# Designing a minibinder for an F420-dependent oxidoreductase

The target is a TIGR03667 family PPOX class F420-dependent oxidoreductase from unclassified Chloroflexota.

Target sequence: MIFNPEDEQGAHALRRLIDDRIAWLTTVTPSGQPQSTPIWFLWADGEILIYSDHRALRNRNIAANPRVSLHLDDDGEGGDIVVVQGEARIDPGQPPVPANAPYLAKYGQWIDAELGGPDKMAETYSVAIVIKPTRGTAFPG

Starting binder sequence: RFELRMDPSMSREEREQSLAELFNAFVTGSISDSELLSLAQEFIAFFEDGPDDLALVAPDFDPIASARIRRILSQ

Predicted complex (target, then binder):
């Protein structure tokens, strides 16, 4: 457990992991270069699920080096910090986008409005990445 | 000023990283839609006569930003 829900800062961090639309995921290339890109994510059962484009560079990075860092946007002043460090794996056992009701609850409006619906999104975003958290850091705003 | 690295000796990983940097420059607002398209076309022309190398590197941002990049590059 990387954030304690009985602690005020921990509960806040968990709420942001549930609610925030965008996170920044850092993965490392085979040659050791960190790369950070914004992603969609679902916090569920103490883990983080990401649907990734089957062609994305992050897939190769994670296969070569599972250590990742994820962070949420700050408040614009360097506060309200949430960082999750962990190990990522590609997990073909996860349901696809159309079968993941919590993911559709979180992102369905954008999927429908901008991506042509869950089935269309799943044609591209067919790789499921699961991050097992190992460390969490939170600072108040 | 954004500069796109183009050297015939670049490894595949270096080419992939250059395209990722181009996409990042677009997403962060450093270059326009037309600059993204123009630079991507120049990159493809420099390394090969067809789109196959560019097709191997997908934008790997959030799905909305990535869809926008793909739409621009398909013009």
């Amino acid at each position: 457990m990387i954030f304690n829900p009985e602690d005020e800062q921990g509960a806040h961090a968990l709420r942001r992991l549930i609610d925030d639309r965008i996170a920044w995921l850092t993965t490392v290339t085979p040659s050791g270069q960190p790369q950070s890109t914004p992603i969609w994510f679902l916090w569920a059962d103490g883990e983080i699920l990401i649907y990734s484009d089957h062609r994305a560079l992050r897939n190769r990075n994670i296969a070569a080096n599972p250590r990742v860092s994820l962070h949420l946007d700050d408040d614009g002043e360097g506060g309200d910090i949430v960082v999750v460090q962990g190990e990522a794996r590609i997990d073909p056992g996860q349901p696809p986008v159309p079968a993941n009701a919590p993911y559709l609850a979180k992102y369905g409006q954008w999927i429908d409005a901008e991506l042509g619906g869950p089935d269309k999104m799943a044609e591209t975003y067919s790789v499921a990445i699961v991050i097992k958290p190992t460390r969490g850091t939170a600072f108040p705003g | 000023r954004f500069e796109l690295r183009m050297d015939p000796s670049m490894s595949r990983e270096e080419r992939e990283q250059s395209l990722a940097e181009l996409f990042n420059a677009f997403v962060t607002g450093s270059i326009s839609d037309s600059e993204l398209l123009s630079l991507a076309q120049e990159f493809i022309a420099f390394f090969e006569d067809g789109p196959d190398d560019l097709a191997l590197v997908a934008p790997d941002f959030d799905p909305i930003a990535s869809a926008r990049i793909r739409r621009i590059l398909s013009q």

All structures and effects on binding here are computed from predicted complexes, not measured.

## Helices 3 and 4 and the loop between them

According to the prediction, changing Ser66 to Ala in helix 4 makes the binder far better at holding the target. Both side chains only graze the target's Tyr125, so direct contact explains little. Alanine may steady the helix, and the fit shifts elsewhere: the binder's Asn24 gains a hydrogen bond to the backbone of target Ser36, while its Pro63 loses touch with target Met121. This variant becomes the parent sequence.

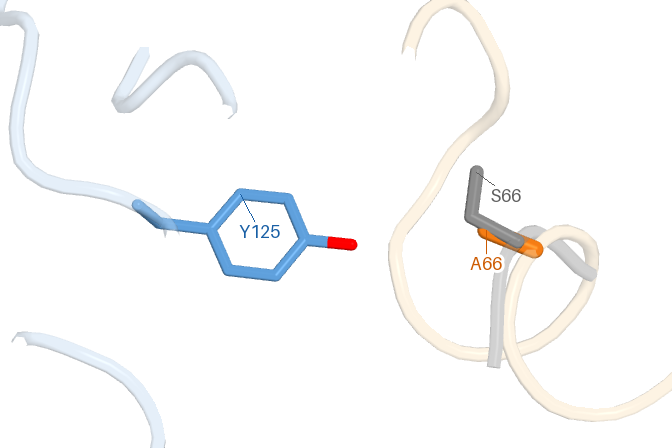
Ser66 to Ala beside target Tyr125, with the old side chain in gray, the new one in orange and target residues in blue. Here and below, any dashes link polar atoms that lie close in one sampled model; the text goes by what most predictions agree on, which may be fewer bonds.

Mutating Asp62 to Val in the binder's loop sends predicted binding sharply downward. The aspartate rests against the target's Ile22, Ile39 and Trp40, and its backbone hydrogen-bonds with that of Pro38. With valine, the model cannot place the binder reliably. Aspartate often caps the start of a helix, a job valine cannot do here for helix 4, which may explain the result. The mutation is discarded.

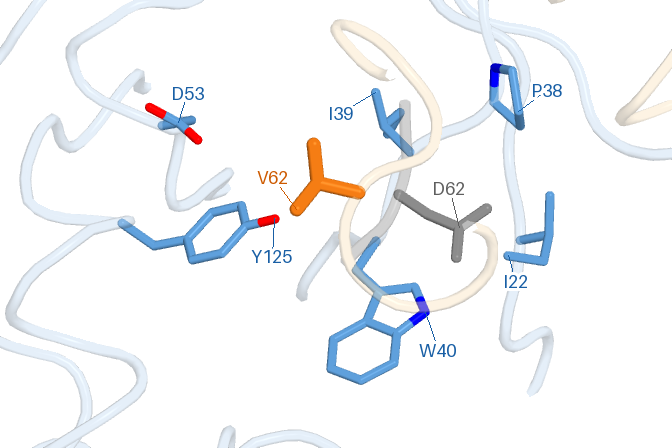
Asp62 to Val, laid onto the parent's pose, near target Ile22, Pro38, Ile39 and Trp40.

With Pro59 changed to Ala in helix 3, the binder's engagement with the target likely intensifies. Either residue lies against target Asp53, Arg55 and Ala56, but the neighboring binder residue Asp60 now adds a hydrogen bond to target Thr37 and contact with Arg58. Removing the rigid ring may let this stretch settle more closely. Ala59 is carried forward.

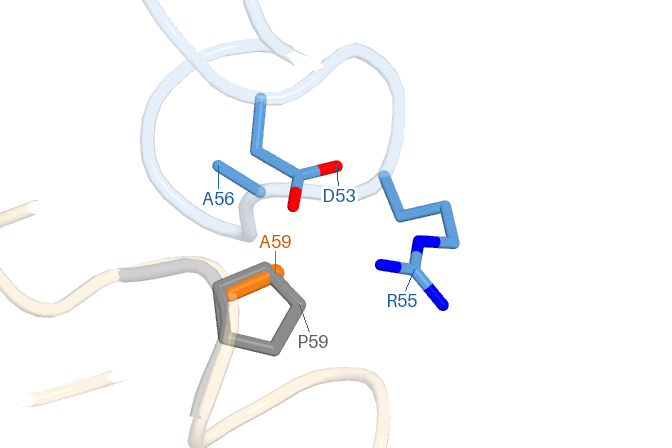
Pro59 to Ala beside target Asp53, Arg55 and Ala56.

## The face of helix 1

The Glu16 to Gln variant is likely to bind about as well as the parent sequence. Glutamine keeps the contact with target Leu57 but, being neutral, gives up the salt bridge to Arg60. The binder's Asp60 also loses its hydrogen bond to target Thr37 and its salt bridge to Arg58, at no evident cost. Glu16 stays.

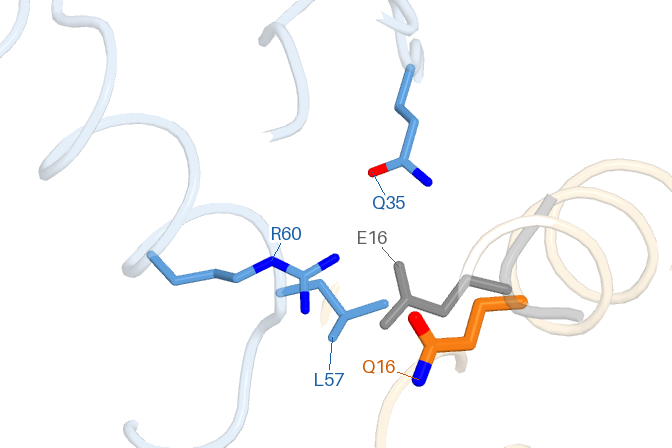
Glu16 to Gln near target Gln35, Leu57 and Arg60.

Changing the binder's Asn24 to Thr is predicted to improve its hold. Asparagine leans on the target's Trp24, whereas threonine only brushes it, so the contacts do not account for the gain. Thr24 joins the parent sequence.

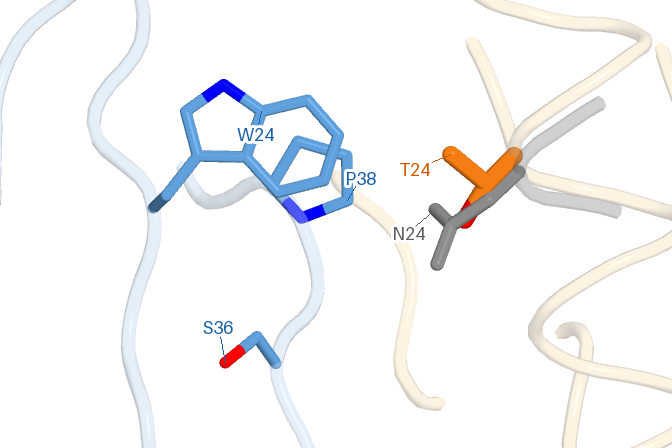
Asn24 to Thr near target Trp24, Ser36 and Pro38.

For Ala20 to Ile, computed binding moves upward. Alanine makes no consistent contact, while isoleucine reaches Gln35 and Thr37 on a strand of the target. The larger nonpolar side chain probably fills spare room against the carbon-rich parts of these polar residues. The mutation is kept.

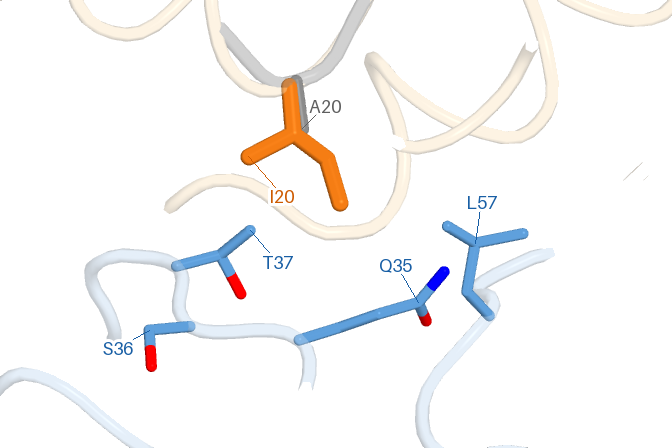
Ala20 to Ile facing target Gln35, Ser36, Thr37 and Leu57.

## Along helix 4 and back to helix 3

With Ala67 changed to Ile, engagement likely remains steady. Isoleucine settles against target Leu115, which alanine scarcely reaches, but the binder's Ile64 loses its own contact with that leucine. One nonpolar contact seems simply to replace another, and the parent sequence keeps Ala67.

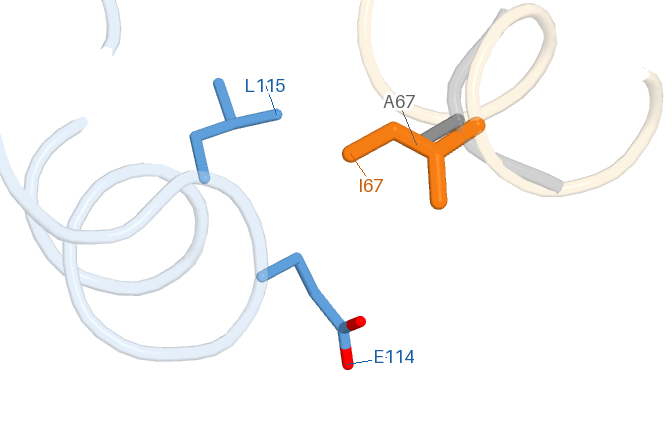
Ala67 to Ile near target Glu114 and Leu115.

The Arg71 to Met variant is expected to bind about as avidly as the parent sequence. Arginine only skims target Glu114, and methionine finds no lasting partner. The binder's Arg68 forms a salt bridge with Glu114 in this variant, perhaps making up for any small loss. The mutation is not adopted.

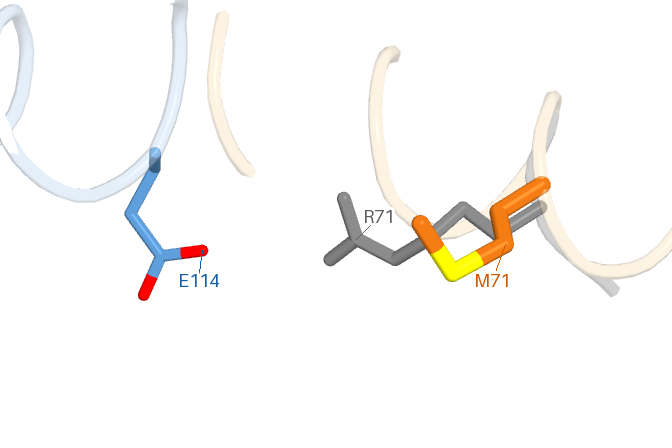
Arg71 to Met near target Glu114.

According to the prediction, Asp60 to Gln in helix 3 makes the binder worse at holding the target. Glutamine preserves the backbone-mediated hydrogen bonds and the packing around target Thr37, Leu57 and Arg58, but loses the side-chain hydrogen bond to Thr37 and the salt bridge to Arg58. A short acidic group seems to suit this site. The Glu16 to Gln variant shed those same bonds harmlessly, however, so glutamine's extra length may also matter. Asp60 is retained.

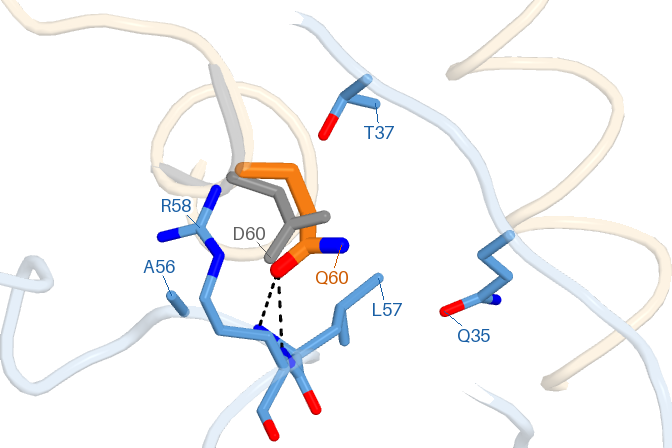
Asp60 to Gln among target Thr37, Leu57 and Arg58.

Ala66 to Asn moves predicted binding in neither direction. Where alanine just grazes target Tyr125, asparagine hydrogen-bonds to both Tyr125 and Asp53. These bonds may only repay the cost of shedding water and of placing a poorer helix former here. Since asparagine matches alanine, polarity alone cannot explain serine's weaker showing. Ala66 stays.

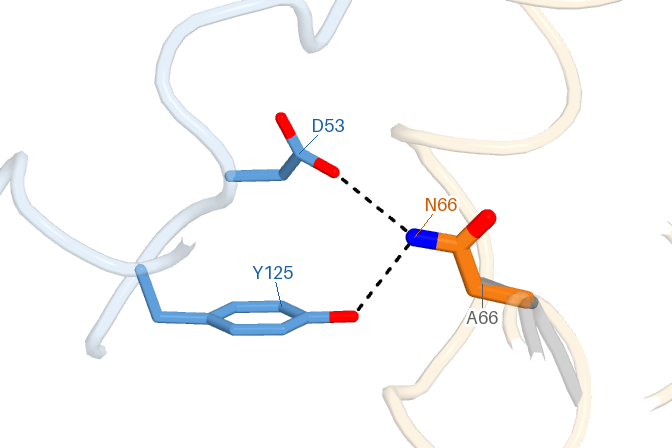
Ala66 to Asn near target Asp53 and Tyr125.

## Positions around the rim

With Glu13 changed to Asp in helix 1, engagement is likely unchanged. The shorter acid keeps the hydrogen bonds to target Thr29 and Ser31 and adds contact with Gln33, while the binder's Val57 picks up target Leu57. Either length appears to place the carboxylate adequately, and Glu13 remains.

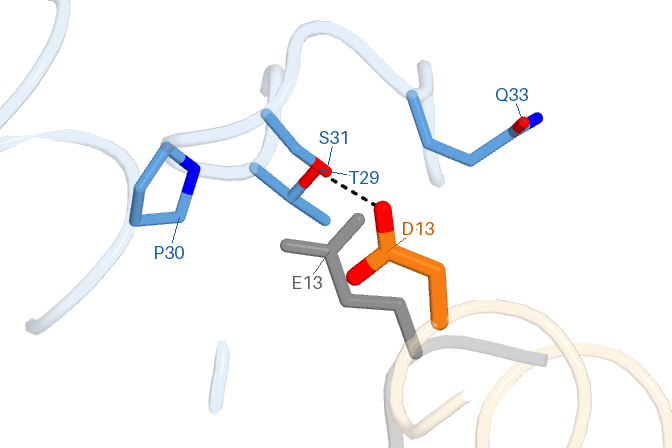
Glu13 to Asp beside target Thr29, Ser31 and Gln33.

The Arg70 to Met variant, in helix 4, is likely to bind about as well as the parent sequence. Arginine forms a salt bridge with target Asp53 but also sits near the positive Arg55, whereas methionine engages neither. Losing an attraction and a repulsion together may cancel out. The mutation is set aside.

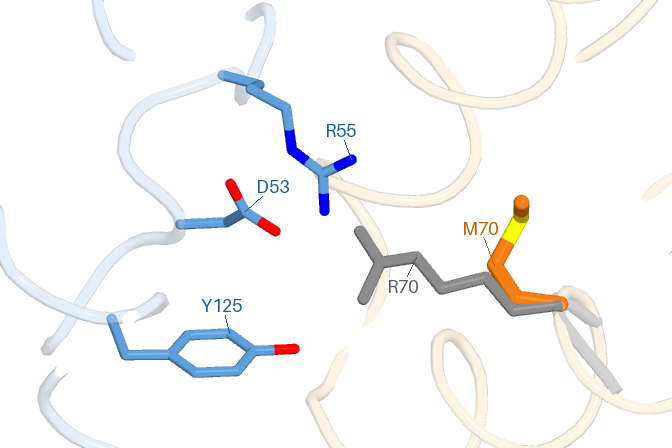
Arg70 to Met near target Asp53, Arg55 and Tyr125.

Changing the binder's Leu56 to Val in helix 3 leaves its predicted hold no better or worse. Leucine rests on target Arg55, and valine touches Leu57 instead, apparently an even trade. Leu56 stays.

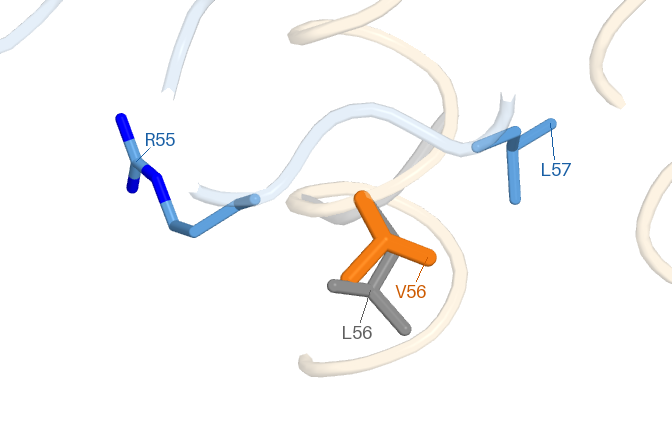
Leu56 to Val near target Arg55 and Leu57.

## The start of helix 4 and the edge of helix 1

For Ile64 to Leu, computed binding stays level. Isoleucine nestles against target Trp40, Trp110, Glu114 and Leu115, and leucine keeps all but the last. This largely nonpolar patch seems to accept either shape. The parent sequence keeps Ile64.

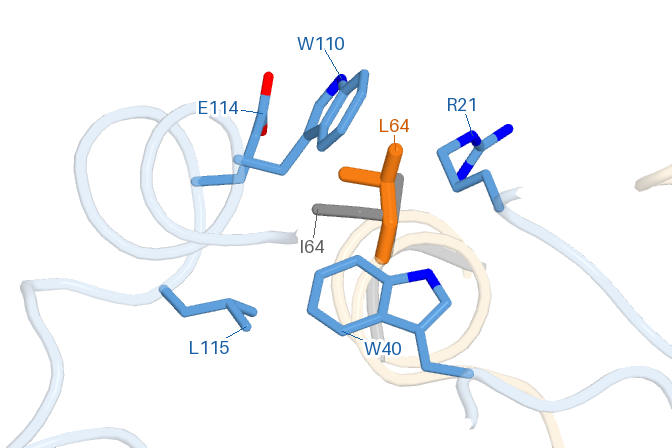
Ile64 to Leu among target Trp40, Trp110, Glu114 and Leu115.

With Arg12 changed to Glu in helix 1, engagement likely holds steady. The mutation turns a like-charge pairing with target Arg60 into a salt bridge. That looks favorable, but water may screen charges at this edge enough that the reversal matters little. It is not carried forward.

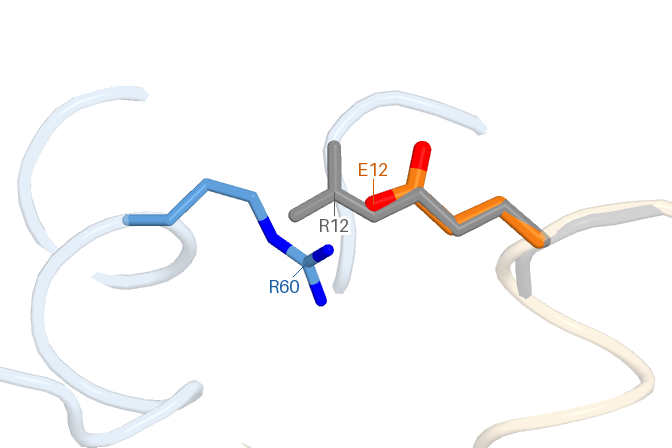
Arg12 to Glu near target Arg60.

The Pro63 to Asn variant is likely to bind far less avidly than the parent sequence. Proline, at the start of helix 4, fits against target Trp40, Leu115, Met121 and Tyr125, while asparagine keeps only Trp40 and Tyr125. The binder's Asp62 also loses contact with target Trp40, and its Ile64 with Trp110. The ring probably both fills a nonpolar hollow and holds its neighbors in place, which a flexible polar residue does poorly. Pro63 is retained.

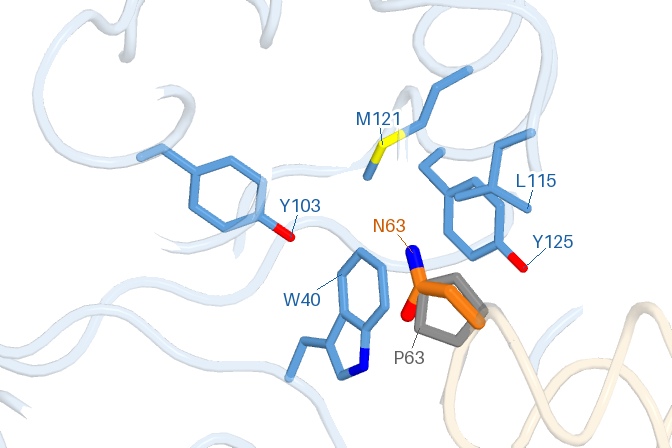
Pro63 to Asn among target Trp40, Leu115, Met121 and Tyr125.

## What the target asks of a binder

The best design combines Ala20 to Ile, Asn24 to Thr, Pro59 to Ala and Ser66 to Ala. It is predicted to bind far better than the starting binder, with a confidently modelled interface.

Final binder sequence: RFELRMDPSMSREEREQSLIELFTAFVTGSISDSELLSLAQEFIAFFEDGPDDLALVAADFDPIAAARIRRILSQ

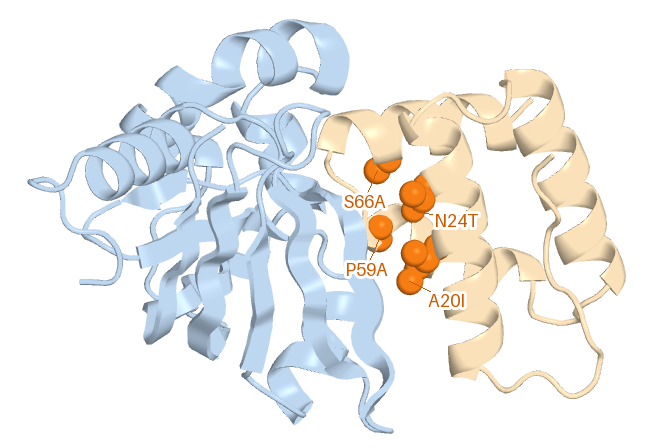
The final complex, with the target in pale blue, the binder in pale orange and the side chains that differ from the start as orange spheres.

The predictions favor an interface built on binder residues 60 to 64. They call for a short acid at 60 against target Thr37 and Arg58, and aspartate at 62 beside Pro38 and Trp40. Phe61, never varied, lies between them on target Thr37 and Pro38. Proline at 63 and isoleucine or leucine at 64 suit the nonpolar patch around target Trp40.

Around this core, the predictions favor isoleucine at binder position 20 to reach target Gln35 and Thr37, threonine at 24, alanine at 59, and alanine or asparagine at 66. They argue against glutamine at 60, serine at 66 and especially valine at 62 or asparagine at 63. Adding or removing salt bridges at outlying positions such as 12, 16 and 70 makes little difference to computed binding.